# A helical minibinder against DNA topoisomerase IV

The target is DNA topoisomerase IV, represented by a sequence that may be just one domain: MRFPLILLLILSLSSCYNAERSCDDFRTGSFEFETMVGTEIQTTTFVRKDSIEIDYFRGKADTSYVRWINDCEWISVKKNPVNMAEEQAIHFKILSTTGDSYDFQYKKVIKKENEKMTVFRGTARKTTDNFE

The site spans a set of β-strands bearing aromatic and charged side chains, along with neighboring loops and a short helix. The 78-residue binder starts from this sequence: MSLYELVEKFLDYLKKNGYPKQYKKMKKAFKEAKKTGDAKELMQVMMDVLNEAMKADPDDSELFQIYLQAYMARKQVQ

Modelled complex:
């Protein structure tokens, strides 16, 4: 049997209706998270460049290696894990982008047999290219 | 999930899985954070306690899920 190319072409045309993503804008830069602590909004900054991501906690840099597997997804591994569990790779995927922000999911790459799969979500905003 | 909800989830984990010293340390840090409104010490204690627990059980998937959420929340508290 030959492939039903006409049906495949019709399906491929419809695949472009997904949510807008402009992941290239977020491969590098300075970023921040926001959260509510009581009634105040707290923000923190992290930097992603080339193949690393750096954040600071109480004056100490925490570096992860970043390997992009496509335009919108990357694998993160800590440079200096402090235990065996921290050696686990984390899969990040940008789900959508709006101007200077991106929504993402993250999960561990490898799960144990019979382990529940859990996917977490977050939002980040790029600050270096946030023109007024 | 808010930071305080995550801390309560971790407290439940510590109680359920036989970490009474860690539970007490976390509960004390949580009480102080709620009193002062400053979560930096709470997050430090949480990361330290998570490290202790993960060294004892590096293959616990529930524990790693809590760690991952805490690590991301830590970036928010700097």
């Amino acid at each position: 049997m030959r492939f039903p190319l006409i049906l495949l072409l019709i399906l491929s045309l419809s695949s472009c209706y997904n949510a807008e993503r402009s992941c290239d804008d977020f491969r590098t830069g300075s970023f921040e998270f926001e959260t509510m602590v009581g009634t105040e909004i707290q923000t923190t900054t992290f930097v992603r460049k080339d193949s690393i991501e750096i954040d600071y906690f109480r004056g100490k840099a925490d570096t992860s290696y970043v390997r992009w597997i496509n335009d919108c997804e990357w694998i993160s591994v800590k440079k200096n894990p402090v235990n065996m569990a921290e050696e686990q790779a984390i899969h990040f995927k940008i789900l959508s982008t709006t101007g200077d922000s991106y929504d993402f999911q993250y999960k561990k790459v490898i799960k144990k047999e019979n382990e529940k799969m859990t996917v977490f979500r977050g939002t980040a905003r790029k600050t270096t290219d946030n023109f007024e | 999930m808010s930071l305080y909800e995550l801390v309560e989830k971790f407290l439940d984990y510590l109680k359920k899985n036989g970490y009474p010293k860690q539970y007490k340390k976390m509960k004390k840090a949580f009480k102080e954070a709620k009193k002062t409104g400053d979560a930096k010490e709470l997050m430090q204690v949480m990361m330290d306690v998570l490290n202790e627990a993960m060294k004892a059980d590096p293959d616990d998937s529930e524990l790693f899920q809590i760690y991952l959420q805490a690590y991301m929340a830590r970036k928010q508290v700097q």

The structures are predicted, and every reported effect on binding is a computational result, not an experimental one. Each candidate makes one substitution in the running best and is compared with it.

## Helices against the strands and their rim

The first candidate carries F64R. In the binder's fourth helix, F64 rests against the target's A85, Q88, I90 and K108. The substitution is disfavored by the calculation, and F64 stays. The candidate cannot be placed reliably on the target, so its contacts are unknown. Arginine is probably a poor substitute for a nonpolar ring lying between isoleucine and a positively charged lysine.

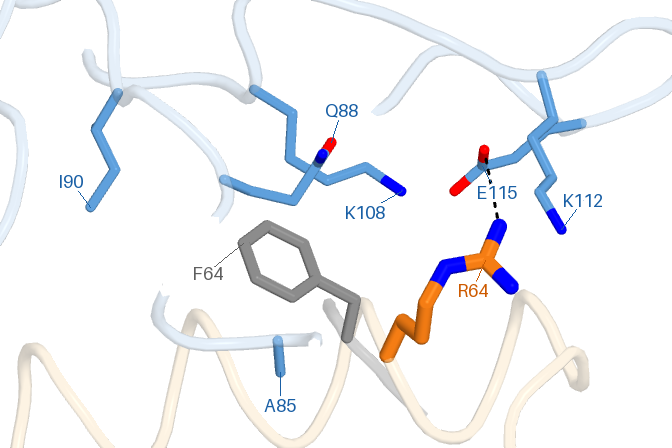
F64R, with the old side chain in gray, the new one in orange, and target residues A85, Q88, I90, K108, K112 and E115 in blue. Here and below, any dashes link polar atoms that lie close in one sampled model; some don't hold up in repeat predictions, and the text doesn't count them.

Q44E alters a third-helix glutamine that lies against the target's F57. This candidate comes out ahead in the prediction and becomes the running best. E44 still touches F57 and adds packing and a salt bridge with the target's R58, although binder K75 loses its bridge to target E53. The likely benefit is a complementary charge with almost no change of shape.

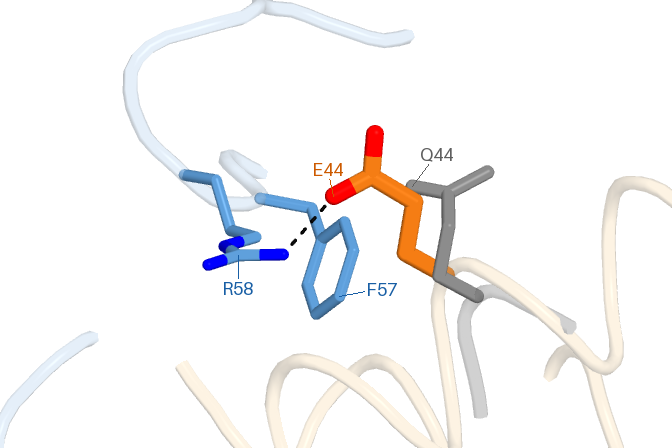
Q44E beside the target's F57 and R58.

R74K replaces a fourth-helix arginine that forms salt bridges with the target's D55 and D62, touches its F57 and sits near its like-charged K78. The substitution is predicted to weaken binding and is dropped. Lysine retains only the F57 contact. Positive charge alone seems insufficient, perhaps because arginine's broad guanidinium group can span the aspartates as a lysine amine cannot.

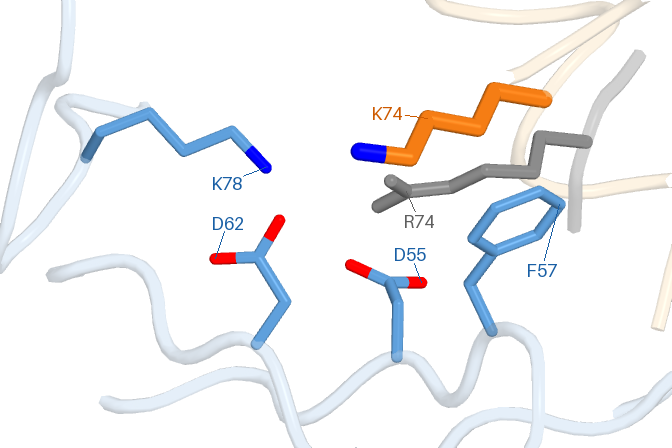
R74K among target residues D55, F57, D62 and K78.

## The periphery and the binder's tail

G37H puts histidine in a binder loop, where glycine only grazes the target's T39 and E40. By the model, this candidate is far less likely to bind, so glycine remains. Histidine finds no lasting partner, while binder S2 and L3 gain contacts with the target's M36–V37 stretch. These contacts do not explain the loss, though the loop may need a backbone shape that glycine adopts most easily.

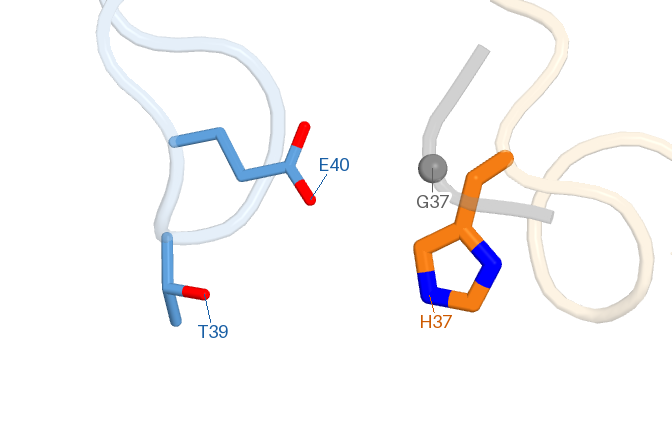
G37H near the target's T39 and E40.

In the third helix, M54T changes a methionine that leans on the target's N83 and A85. The candidate scores below the running best and is set aside. Threonine reaches only N83, and binder K55 loses its contact with that residue. Binder Y67 picks up N83 and A85, but apparently cannot compensate. Threonine's shorter reach and lower helix propensity may both contribute.

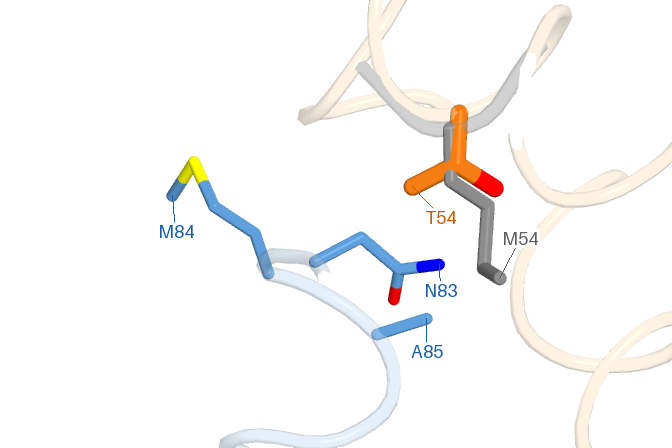
M54T with target residues N83, M84 and A85.

Q78N shortens the binder's terminal residue, which touches the target's T44, Y56 and F57 and hydrogen-bonds to the Y56 backbone. The calculation strongly disfavors it, and Q78 is retained. No dependable arrangement of the complex emerges, so the cause is uncertain. Asparagine offers the same amide one methylene closer to the backbone, suggesting that length matters here.

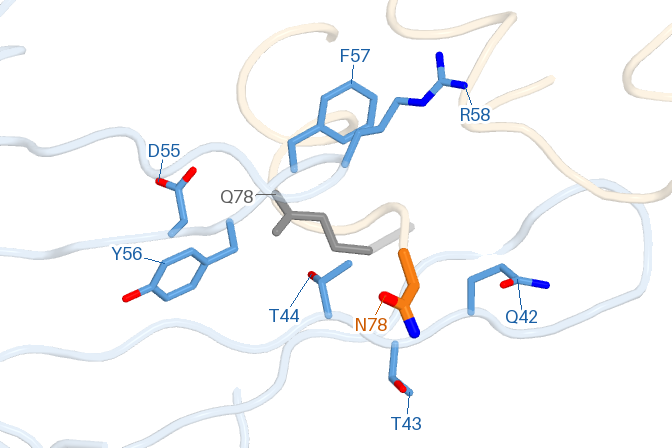
Q78N and the surrounding target residues, including T44, Y56 and F57.

Q76G removes a side chain at the end of the fourth helix that rests on the target's F33 and T35. The candidate comes out far ahead in the prediction and becomes the running best, now carrying Q44E+Q76G. G76 forms a backbone-to-backbone hydrogen bond with target T43. Binder S2 and L3 also engage target M36 and V37, while binder E44 loses its bridge to target R58. Glycine plausibly lets the main chain approach and pair with the target strand. The S2 and L3 contacts also appear with G37H, so they alone do not guarantee a gain.

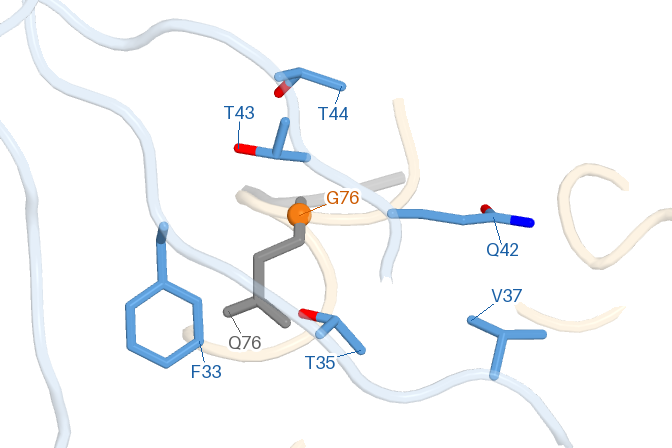
Q76G with the target's F33, T35, V37, Q42, T43 and T44.

## Charged patches on the target

Y67R replaces a fourth-helix tyrosine that lies against the target's E86 and hydrogen-bonds to it. The substitution is predicted to weaken binding greatly and is not kept. Arginine does form a salt bridge with E86, but third-helix contacts rearrange: binder E44 and M47 leave target F57 as binder M43 meets it. The new ion pair may not repay the cost of losing a rigid ring and ordering a flexible side chain.

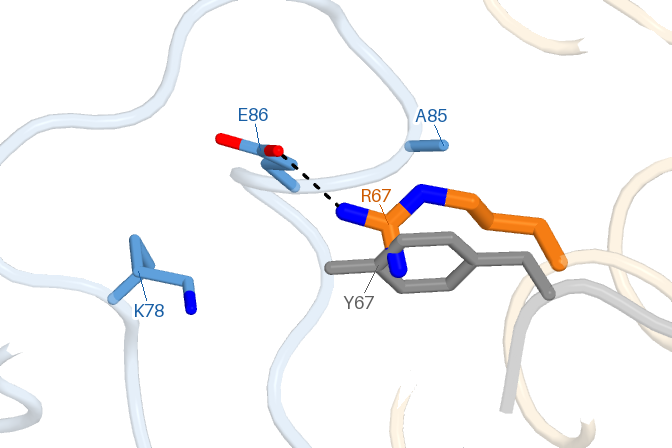
Y67R near target residues K78, A85 and E86.

K40A trims a third-helix lysine that has no consistent partner on the target. This candidate is more likely to bind, by the model, and K40A joins the running best. A40 nestles against the target's F57 and R58. Binder E41 and E44 now bridge to R58 in place of binder D48, and binder M43 replaces M47 against F57. Removing a long, positive side chain probably lets the helix settle beside the target's arginine.

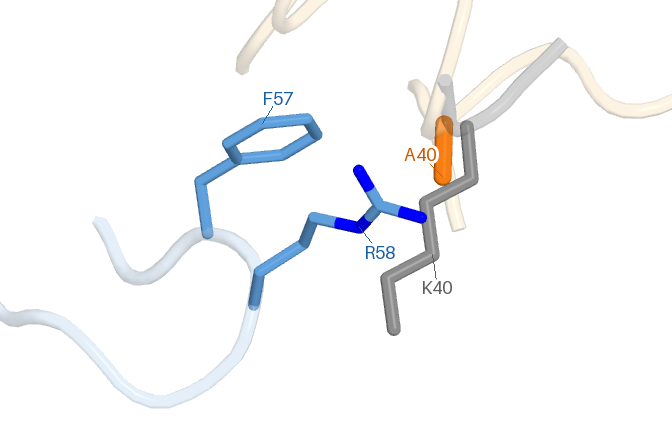
K40A beside the target's F57 and R58.

R74L returns to the binder arginine that pairs with target D55 and D62 and touches target F57. The candidate scores far below the running best, which keeps R74. Leucine holds only F57, and binder A40 and M43 lose their contacts with that ring. Both lysine and leucine preserve this position's F57 contact while giving up the aspartates, which points to the salt bridges as arginine's main contribution.

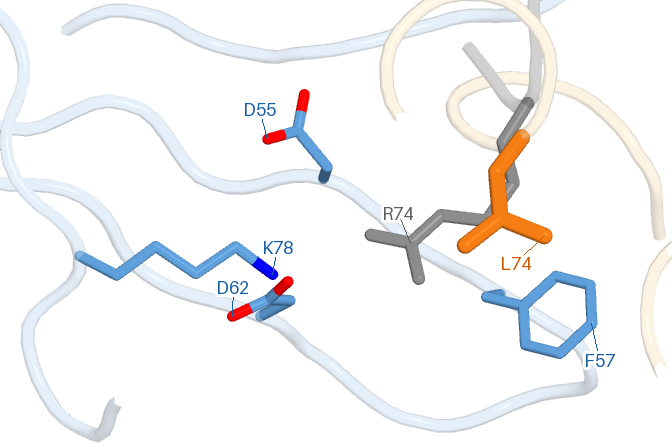
R74L among target residues D55, F57, D62 and K78.

## Along the fourth helix and past its end

Q65M exchanges a glutamine that hydrogen-bonds to the target's T118 and touches its F120. The prediction is essentially unchanged, and Q65 stays. Methionine lies against target K108, T118 and F120, while binder S61 gains hydrogen bonds to target K108 and E115. These additions seem to balance the lost bond to T118.

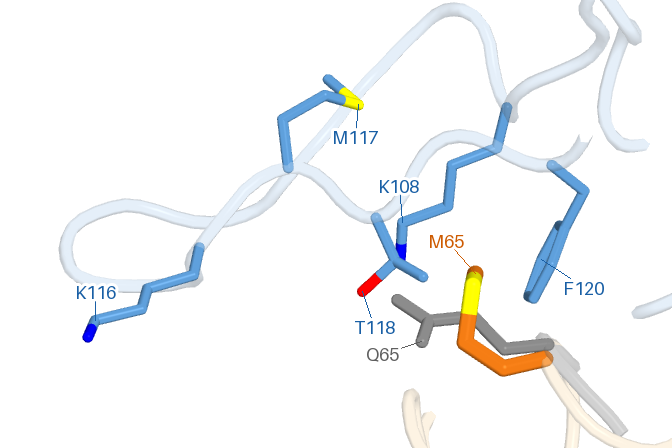
Q65M with the target's K108, K116, M117, T118 and F120.

Just beyond the helix, V77H alters a valine seated against the target's T35 and F57. The candidate comes out far behind in the prediction and is discarded. Histidine keeps F57 and makes a main-chain hydrogen bond with target R58, but the T35 contact disappears, as does the bond between binder G76 and target T43. The larger ring may push the tail out of its pairing with the strand.

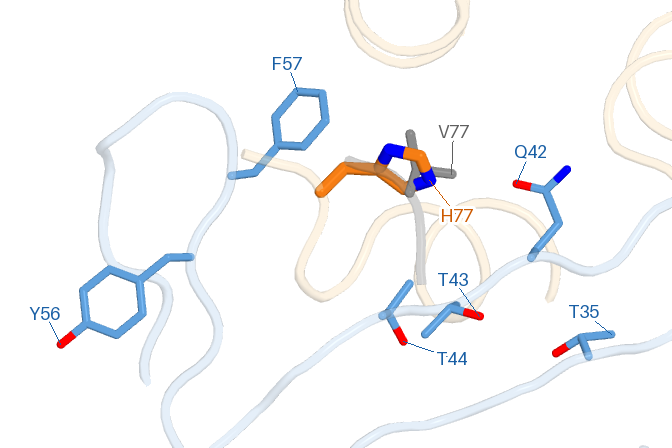
V77H with target residues T35, Q42, T43, T44, Y56 and F57.

Y71R changes a fourth-helix tyrosine that hydrogen-bonds to the target's D55 and touches its K78 and I90. It scores about level with the running best, which retains tyrosine. Arginine hydrogen-bonds to target S64 and lies against K78 despite their like charges. Binder R74 loses its bridge to D55, while the backbone of binder G76 and V77 gains hydrogen bonds to the target. The gains and losses appear to cancel.

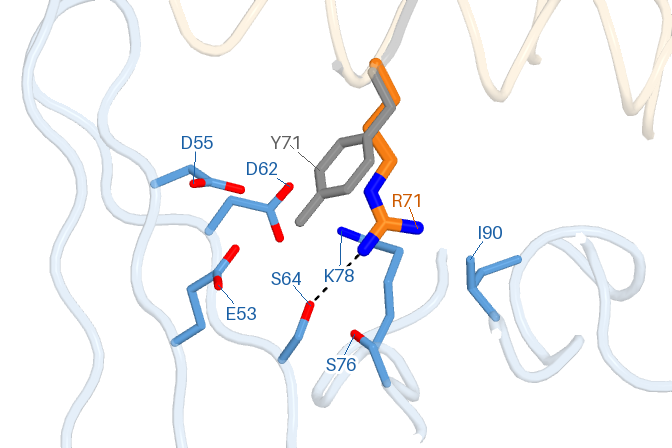
Y71R amid target residues including D55, D62, S64, K78 and I90.

## Around the target's V37 and Q42

L3Q replaces a first-helix leucine whose backbone pairs with the target's M36 and which rests on its V37. By the model, the candidate is much less likely to bind, and leucine stays. Glutamine preserves the backbone bond and touches both residues, but binder A40 loses target F57, binder A73 loses its hydrogen bond to target T35, and binder R74 loses its bridge to target D55. The local contacts offer little explanation, although a polar amide may sit poorly against this nonpolar patch.

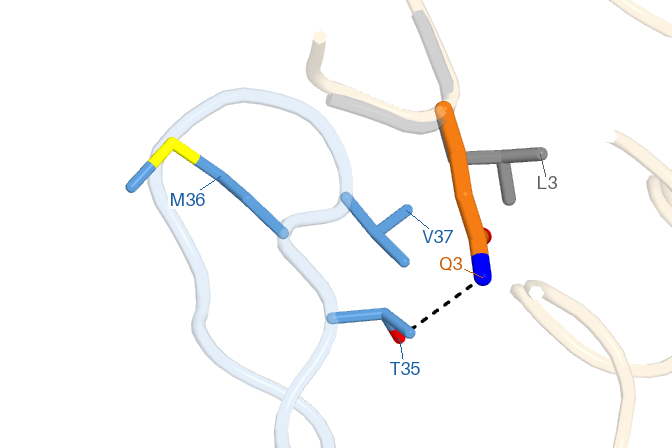
L3Q beside the target's T35, M36 and V37.

Q78R revisits the binder's terminal glutamine, which now makes a backbone hydrogen bond with the target's Q42 and leans on its T44. The candidate comes out about even in the prediction, and the running best keeps Q78. Arginine reproduces both contacts, and binder S61 gains a hydrogen bond to target E115. Taken with the asparagine result on an earlier running best, this suggests that a long side chain matters more here than the group at its tip.

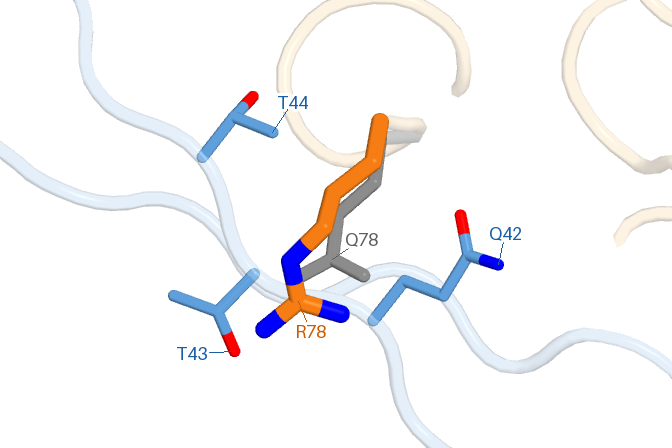
Q78R alongside the target's Q42, T43 and T44.

A39S adds a hydroxyl to a third-helix alanine that touches the target's V37. The calculation shows no clear preference, so A39 remains. Serine keeps that contact and hydrogen-bonds to target Q42. The new bond may only repay the cost of taking the hydroxyl out of water.

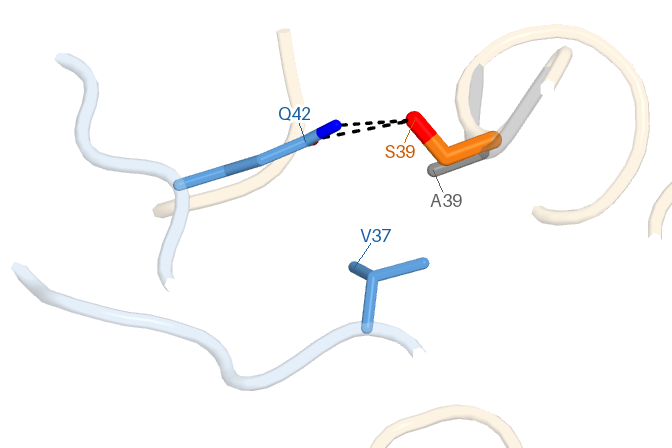
A39S with target residues V37 and Q42.

## The whole interface

The best design overall carries K40A+Q44E+Q76G. It scores far above the starting design, and its interface is predicted with confidence.

Final sequence: MSLYELVEKFLDYLKKNGYPKQYKKMKKAFKEAKKTGDAAELMEVMMDVLNEAMKADPDDSELFQIYLQAYMARKGVQ

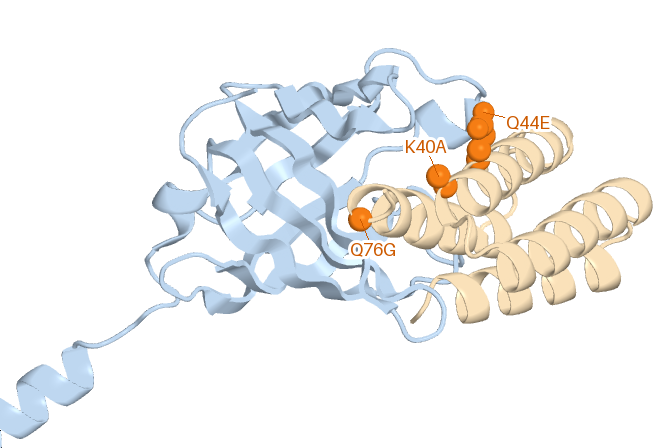
The whole final complex, with the target in pale blue, the binder in pale orange and the side chains that differ from the start as orange spheres.

The predictions favor a binder whose fourth helix covers the target's nonpolar strand surface. Binder L68 meets target I90, Y106 and F120, and binder M72 meets target F33, F92, F104 and Y106, though neither position is varied here. Around them, the calculation prefers the rings of binder F64 and Y67 to arginine, and the reach of M54 to threonine. At position 74 it prefers arginine, facing the target's D55 and D62, to either lysine or leucine.

Near the target's F57 and R58, the model favors a small alanine at binder position 40 and an acidic side chain at 44. Along the target strands, it favors leucine at binder position 3, glycine at 76, compact valine at 77 and a long side chain, glutamine or arginine, at 78. Binder positions 39, 65 and 71 tolerate the alternatives tried. The predictions argue against histidine at 37 or 77, glutamine at 3 and asparagine at 78, and against assuming that an added salt bridge or hydrogen bond is a gain without checking what it displaces.